Interviewer: The site has a lone serine amid a run of glycines, flanked by helices. The target is a DUF1311 domain-containing protein from Parasedimentitalea marina: MQADSIDDRRQCIGMSANACMEASPEGFTTIGMMQCIDSEREYWDGQLNQTYKLLKDAYKPQDAELDKMESSAPRMGPALRDMQRSWIAYRDATCDFEQSQWGGGSGGGPAVLSCLLRLTAFQSIFLLQTWSGE

The starting antibody Fv is: VH: QVQLVQSGAELKKPGASVKLSCKASGYTSTYSSISWVKQATGQGLEWIGEIWPYNGITYYNEKFKGRATLTADKSTSTAYMELRSLRSEDSAVYFCARADISSLSEIWGTGTTVTVSS VL: DIQMTQSPSSLSASVGDRVTITCKASDHVDIYFAWYQQKPGQAPRLLISGASYLETGVPSRFSGSGTGKDYTLTISSLQPEDFATYYCQQGYKSPKTFGGGTKVEIK

This is the structural model for those sequences.
Amino acid sequence: MQADSIDDRRQCIGMSANACMEASPEGFTTIGMMQCIDSEREYWDGQLNQTYKLLKDAYKPQDAELDKMESSAPRMGPALRDMQRSWIAYRDATCDFEQSQWGGGSGGGPAVLSCLLRLTAFQSIFLLQTWSGE
Amino acid sequence: QVQLVQSGAELKKPGASVKLSCKASGYTSTYSSISWVKQATGQGLEWIGEIWPYNGITYYNEKFKGRATLTADKSTSTAYMELRSLRSEDSAVYFCARADISSLSEIWGTGTTVTVSS
Amino acid sequence: DIQMTQSPSSLSASVGDRVTITCKASDHVDIYFAWYQQKPGQAPRLLISGASYLETGVPSRFSGSGTGKDYTLTISSLQPEDFATYYCQQGYKSPKTFGGGTKVEIK
């Protein structure tokens, strides 16, 4: 059930950007492609940030209980934060690498935004899967 | 409506340096590059280079490599071009330009005149 | 570098004339082709991007066509405000390059 929902979400990545680009002739100019791709990237970024907040808020009382018990168990809030910081660094390095393939041509703009869209969507889906428990 | 506001005219001696600024008057995406274009009096347009504010990556026309440096400050929405070892042939109007992807337009500054005289 | 060869370098025309300007790229530039208009003392103005997409606010008498290496800007009925210099530009590969310009003058 959740696995089917997650696979469906992965299949939706890029769909609104493609529909936007196909809606008019300017959708395939450099500026038009960037507008369409950035709009979907912003959607996934919003979803990611919302789910991250839900996880952070859920882990705070659980970690506080571990503190109260003086448990040596790893704290979930710090682990979430460290993972997300590492993901941001990975995303940026990966998209810089993909941009470099364009050698300074105008195709670099859509390429960077496509890379950011894809990686942000994947991370958003990952955190949503974590939030839902499966 | 986003506008690109460029710094004022410069009068320089040969061998000096100049640093020109280009500030956006509103929100612009860091994912669009900022280009710099030279136009000497009565001449055509010549691309100097571009900077991507997102990651700071720059590309230069080889003609200007080693003398031009492009930088950007995302927090102030301002791009800079520094040109070193000025010569008389560097006398020109210098424009900045950038895409505004929210309005589907390309925005140009009004240009900065640089005069290099002995 | 991709060279942009623009023809003619200048032309004289009357209001109402059909004007055609050509630009040949030394290599294929695909959709990364644009036309600019520049009036004295002003910044260039983007007229056409993606070879044929008319930018917002540009009058419908302007049109662009072409593929590969050969591109054309057409003004179907020249107006007084169209006397300017026109530049083609490729953005496919760095360094981005402009044509030498075409000055359109009153006959």
């Amino acid at each position: 059930m959740q696995a089917d929902s997650i696979d469906d979400r992965r299949q939706c990545i890029g769909m609104s950007a493609n529909a936007c680009m196909e809606a008019s002739p300017e959708g395939f100019t450099t500026i038009g492609m960037m507008q369409c791709i950035d709009s979907e990237r912003e959607y996934w970024d919003g979803q990611l940030n919302q789910t991250y907040k839900l996880l952070k808020d859920a882990y705070k009382p659980q970690d506080a209980e571990l503190d109260k018990m003086e448990s040596s168990a790893p704290r979930m809030g710090p682990a979430l934060r460290d993972m997300q910081r590492s993901w941001i660094a990975y995303r940026d390095a990966t998209c810089d690498f993909e941009q470099s393939q364009w050698g300074g041509g105008s195709g670099g703009g859509p390429a960077v935004l496509s890379c950011l869209l894809r990686l942000t969507a994947f991370q958003s889906i990952f955190l949503l899967q974590t939030w839902s428990g499966e | 409506q986003v506008q690109l506001v460029q710094s004022g005219a410069e009068l320089k001696k040969p061998g000096a340096s100049v640093k020109l600024s280009c500030k956006a008057s509103g929100y612009t995406s860091t994912y669009s590059s900022i280009s710099w274009v030279k136009q000497a009096t009565g001449q055509g347009l010549e691309w100097i280079g571009e900077i991507w504010p997102y990651n700071g990556i720059t590309y230069y026309n080889e003609k200007f490599k080693g003398r031009a440096t492009l930088t950007a400050d995302k927090s102030t929405s301002t791009a800079y071009m520094e040109l070193r070892s000025l010569r008389s042939e560097d006398s020109a109007v210098y424009f900045c330009a950038r895409a505004d992807i929210s309005s589907l337009s390309e925005i140009w500054g009004t240009g900065t005149t640089v005069t290099v005289s002995s | 570098d991709i060279q942009m060869t623009q023809s003619p370098s200048s032309l004289s025309a009357s209001v109402g004339d059909r004007v055609t300007i050509t630009c040949k790229a030394s290599d294929h530039v695909d959709i990364y082709f644009a036309w600019y208009q520049q009036k004295p003392g002003q910044a260039p103005r983007l007229l056409i991007s993606g070879a044929s997409y008319l930018e917002t606010g540009v009058p419908s008498r302007f049109s662009g066509s072409g593929t590969g290496k050969d591109y054309t800007l057409t003004i179907s009925s020249l107006q007084p405000e169209d006397f300017a210099t026109y530049y083609c530009q490729q953005g496919y590969k760095s360094p981005k390059t402009f044509g030498g310009g075409t000055k359109v003058e009153i006959k």

How should I read your answers?

Designer: Every structure, gain, loss and tie is a computational estimate, not a measurement. Numbering is sequential along each chain. Antibody residues carry VH or VL, and the others, like that serine, S106, are the target's. Each trial is compared with the parent, the best design so far.

Interviewer: What does VH Y31→R/E50→W/I101→E do?

Designer: VH Y31 rests on L113 and L116, VH E50 grazes G104, and VH I101, in CDR-H3, lies against I31, M34, Q35 and D38. The variant is far less likely to bind, by the model. No reliable pose emerges. Charges replacing hydrophobic contacts may be responsible, though the added tryptophan could also crowd the interface.

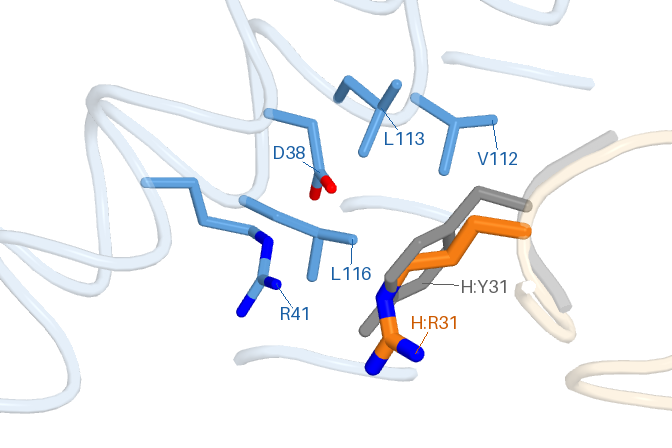
VH Y31→R overlaid on the parent's pose near target L113 and L116, with the old side chain gray, the new orange and target residues blue. In every panel, a dashed line is a polar contact in that particular model; the text follows the consensus of the predictions, so the two can differ.

Interviewer: And VH Y59→D with VL Y53→N/S94→T?

Designer: VH Y59 covers G103 and G104, VL Y53 meets E26 and T29, and VL S94 touches G104. This is predicted to destabilize the complex greatly. The antibody has no dependable placement, perhaps because two broad rings leave the target's loops together.

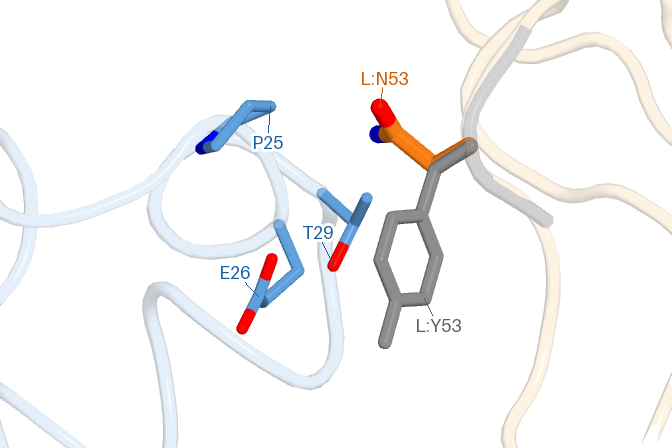
VL Y53→N overlaid on the parent's pose near target P25, E26 and T29.

Interviewer: What about VH N55→D with VL S94→G?

Designer: VH N55, in CDR-H2, hydrogen-bonds to D96 and Q99, while VL S94 sits against G104. The pair is far inferior by the score. Again the pose is uncertain. Aspartate lacks asparagine's side-chain donor and would plausibly repel D96, although the glycine may contribute.

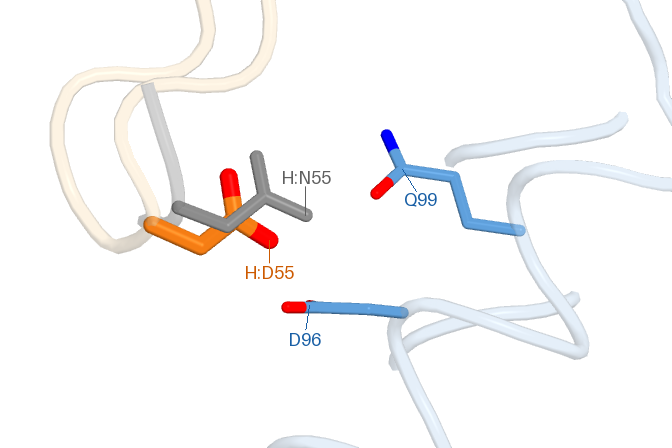
VH N55→D overlaid on the parent's pose near target D96 and Q99.

Interviewer: Next is VH Y54→F with VL E55→L.

Designer: VH Y54 leans on V112 and L116, and VL E55 has no lasting contact. These mutations are predicted to stabilize the complex, so they enter the parent. VH F54 keeps V112, VL L55 makes no steady contact, and VL S49 gains T29. A hydrophobic patch may favor a ring without a hydroxyl, but neither mutation is isolated.

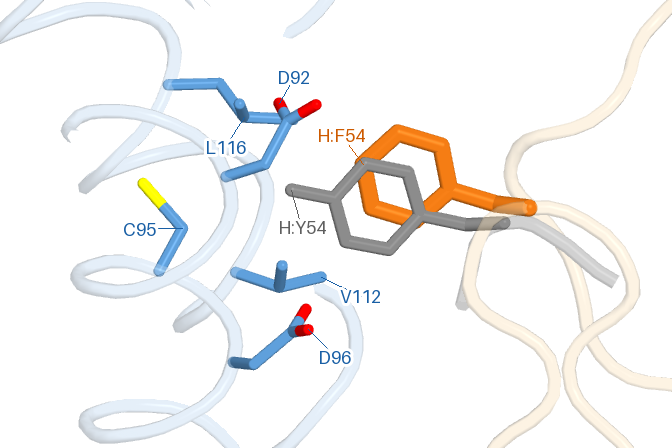
VH Y54→F near target V112 and L116.

Interviewer: How does VH Y31→M/Y59→S with VL Y92→S fare?

Designer: VH Y31 now spans R41, L113 and L116, VH Y59 covers G103 and G104, and VL Y92 brushes G105 and S106. The score is about level, and the parent stays. VH M31 retains L113, while both serines only skim the target. Apparently none of these three rings is indispensable.

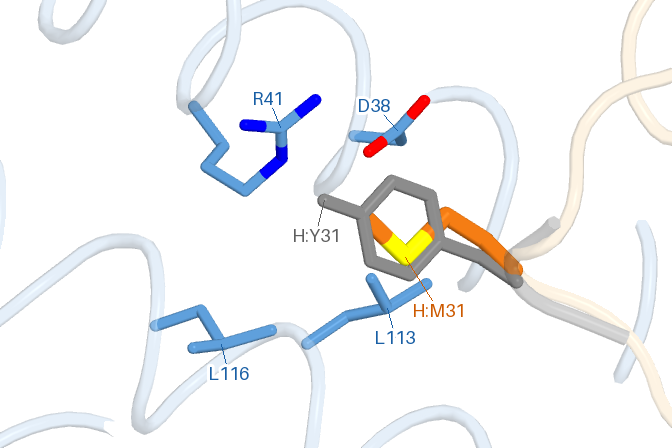
VH Y31→M near target R41, L113 and L116.

Interviewer: And VH S32→L with VL Y32→A/Y92→R?

Designer: VH S32 has no steady contact, VL Y32 in CDR-L1 lies across W102, S106 and G107, and VL Y92 brushes G105 and S106. By the model, binding becomes much less likely. VH L32 reaches M34 and VL R92 stays marginal, but VL A32 merely grazes S106. Losing a flat ring against the glycine-rich stretch may be the cost.

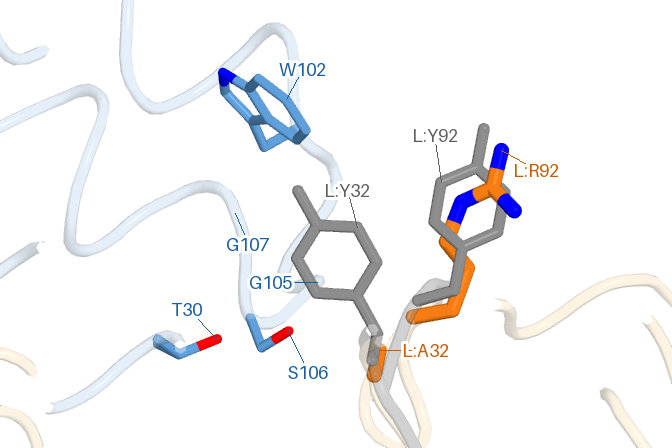
VL Y32→A/Y92→R near target W102, G105, S106 and G107.

Interviewer: What happens with VL G50→I/Y53→S/K93→T?

Designer: VL G50 skims F28 and T29, VL Y53 covers P25, E26 and T29, and VL K93 grazes G105. The result is inferior by the score. VL I50 gains T29 and M33, and hydrogen bonds form elsewhere, but VL S53 keeps only T29 and several VH contacts disappear. The gains may not repay that lost coverage.

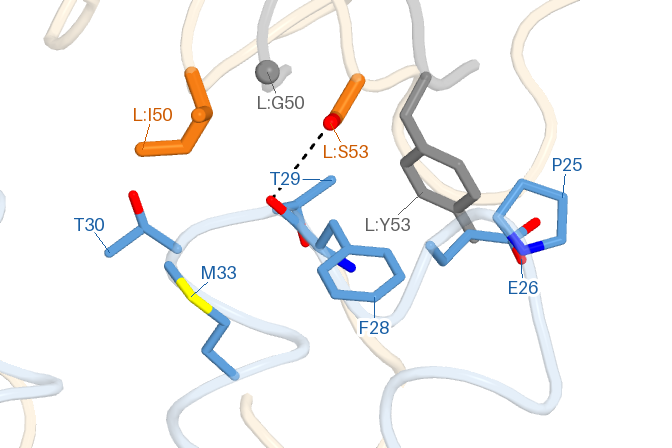
VL Y53→S/G50→I near target P25, E26, T29 and M33.

Interviewer: Then VH Y59→G with VL S49→Y?

Designer: VH Y59 rests on G103 and G104, and framework residue VL S49 touches T29. A large destabilization is predicted. VL Y49 still meets T29, VH G59 loses contact, and VH W52 leaves G109. Since serine was tolerated at VH 59, glycine's flexibility or the bulk at VL 49 seems likelier than ring loss alone.

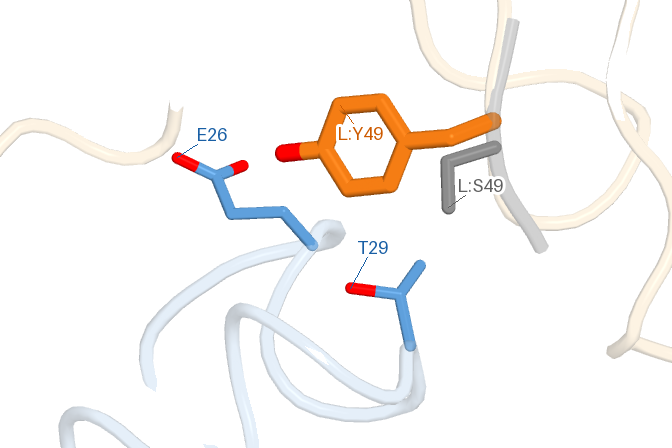
VL S49→Y near target E26 and T29.

Interviewer: What of VH A99→L/L104→V with VL G91→Q?

Designer: VH A99 touches I31, VH L104 meets E26, I31 and Q35, and VL G91 hydrogen-bonds to S106 through its backbone. This variant is more likely to bind, by the model, and becomes the parent. VH L99 keeps I31, VH V104 fits against I31, G32 and Q35, and VL Q91 adds a side-chain hydrogen bond to S106. VH W52 also gains M34. Closer hydrophobic packing and the added bond may both help.

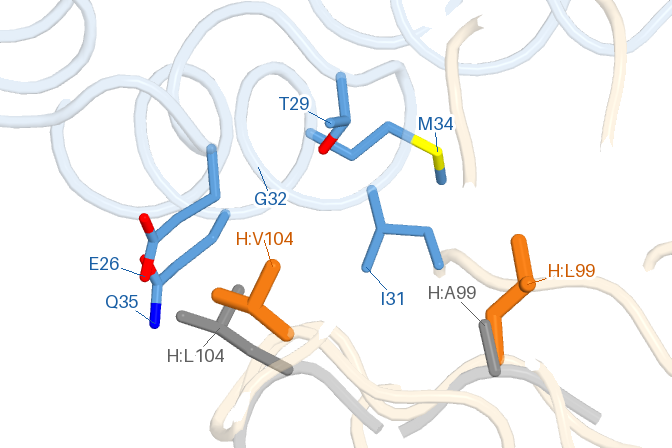
VH L104→V/A99→L near target I31, G32, M34 and Q35.

Interviewer: And VH S32→M/F54→V with VL Y32→V?

Designer: VH S32 grazes M34, VH F54 sits on V112, and VL Y32 meets T30 and G107. The combination is far inferior by the score. VH M32 contacts M34, but VH W52 loses it, and both valines fall largely out of reach. Shrinking VL 32 again coincides with enlarging VH 32, so either could be responsible, as could losing VH F54.

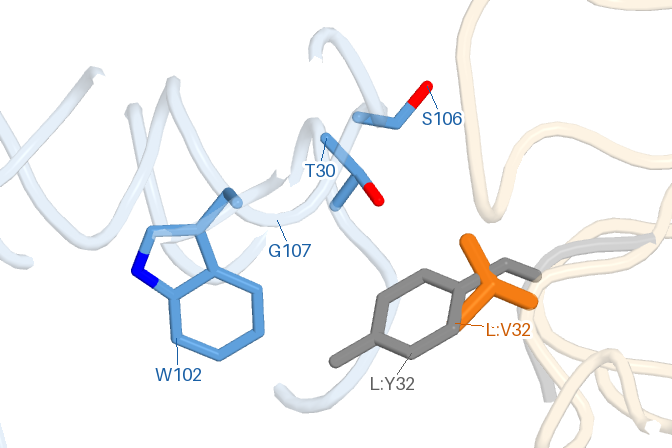
VL Y32→V near target T30, W102, S106 and G107.

Interviewer: How about VH S32→G/I57→R?

Designer: VH S32 brushes M34, and VH I57 rests against D96. The pair is predicted to stabilize the complex and is carried forward. VH G32 has no steady contact. VH R57 hydrogen-bonds to Q99 and the backbone of D96, and lies along Q99 and S100. A long, positive donor plausibly suits this polar, acidic helix face, though the glycine may share the credit.

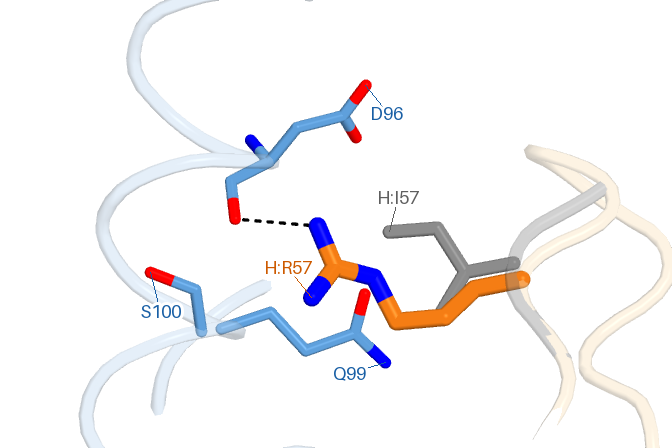
VH I57→R near target D96, Q99 and S100.

Interviewer: What follows from VH R57→I/I101→A with VL K93→R?

Designer: VH R57 holds those bonds, VH I101 contacts M34 and D38, and VL K93 skims G103 through G105. The model makes binding far less likely. VL R93 settles on G103, but VH I57 and VH A101 hardly reach the target. Giving up hydrogen bonds and hydrophobic bulk together probably outweighs that gain.

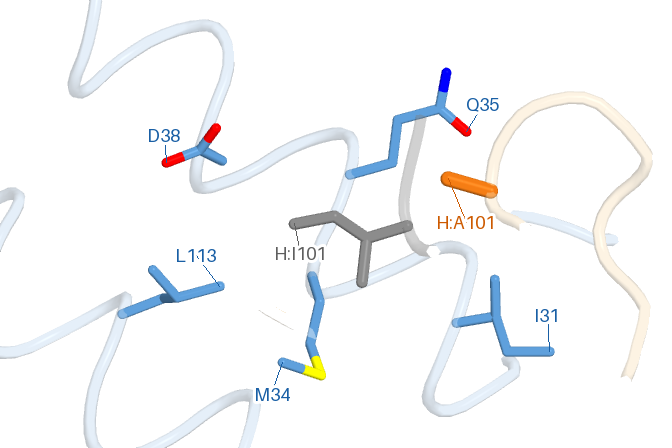
VH I101→A near target I31, M34, Q35 and D38.

Interviewer: And VH F54→L/V104→Y with VL Y53→W?

Designer: VH F54 contacts V112, VH V104 meets E26, I31 and Q35, and VL Y53 spans P25, E26, F28 and T29. These are predicted to destabilize the complex substantially. VH Y104 gains G32 and a hydrogen bond to Q35, yet VH L54 only grazes V112, VL W53 keeps just P25 and T29, and VH R57 packs less well. The larger rings may shift the whole fit.

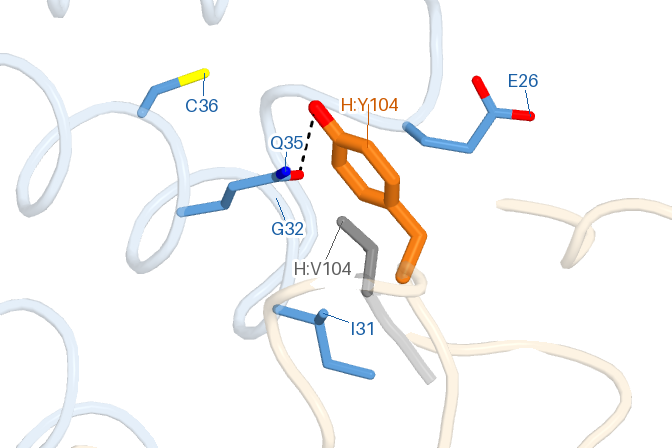
VH V104→Y near target E26, I31, G32 and Q35.

Interviewer: What about VH I34→V/S102→K with VL T56→G?

Designer: VH I34 and VL T56 have no steady contacts, while VH S102 has a backbone hydrogen bond with Q35. The variant is superior by the score and is kept. VH V34 stays out of contact and VH K102 only brushes Q35, but VL G56 makes a backbone hydrogen bond with E26, and VL S49 bonds to the backbone of T30. CDR-L2 may settle differently; the contacts don't explain any benefit from the VH mutations.

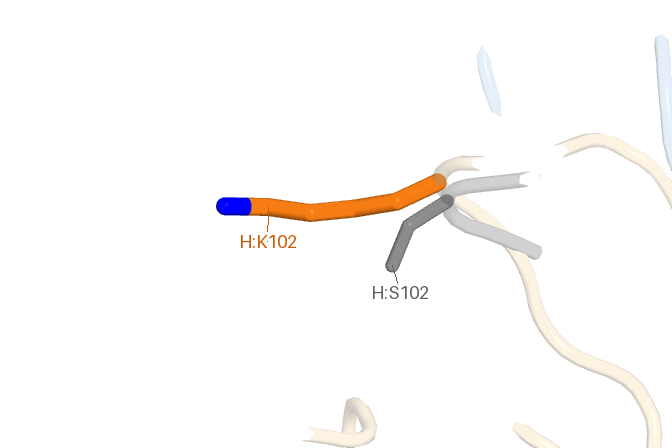
VH S102→K, with no target residue close enough to be drawn.

Interviewer: Which design is best overall?

Designer: That one, which is far more likely to bind than the start, by the model, and has a confidently predicted interface. It carries VH S32→G/I34→V/Y54→F/I57→R/A99→L/S102→K/L104→V and VL E55→L/T56→G/G91→Q: VH: QVQLVQSGAELKKPGASVKLSCKASGYTSTYGSVSWVKQATGQGLEWIGEIWPFNGRTYYNEKFKGRATLTADKSTSTAYMELRSLRSEDSAVYFCARLDIKSVSEIWGTGTTVTVSS VL: DIQMTQSPSSLSASVGDRVTITCKASDHVDIYFAWYQQKPGQAPRLLISGASYLLGGVPSRFSGSGTGKDYTLTISSLQPEDFATYYCQQQYKSPKTFGGGTKVEIK

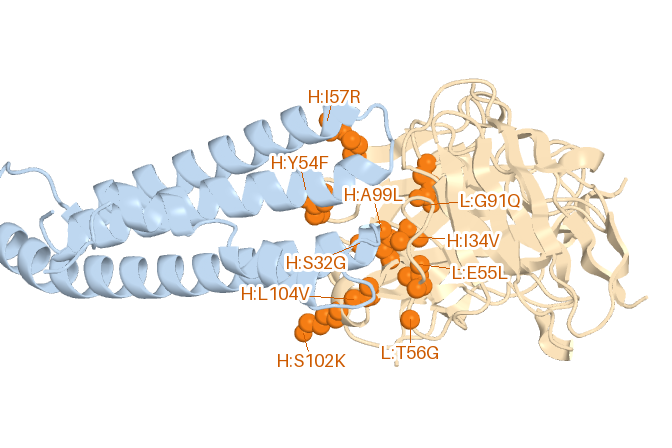
The final complex, with the target pale blue, the antibody pale orange and side chains that differ from the start as orange spheres.

Interviewer: So what does this target want?

Designer: Mutations come in groups, so each preference is an inference. The predictions favor aliphatic side chains at VH 99, 101 and 104 against I31, M34 and Q35, and phenylalanine at VH 54 on V112. D96 and Q99 suit hydrogen-bond donors, asparagine at VH 55 and arginine at VH 57. S106 suits glutamine at VL 91, with tyrosine at VL 32 over W102 and G107. Around E26, T29 and T30, they favor tyrosine at VL 53 and small residues at VL 49 and 56.

They disfavor acids at VH 55 and 101, bulk at VH 32 and VL 49, a large ring at VH 104, and shrinking VH 54, VH 101, VL 32 or VL 53.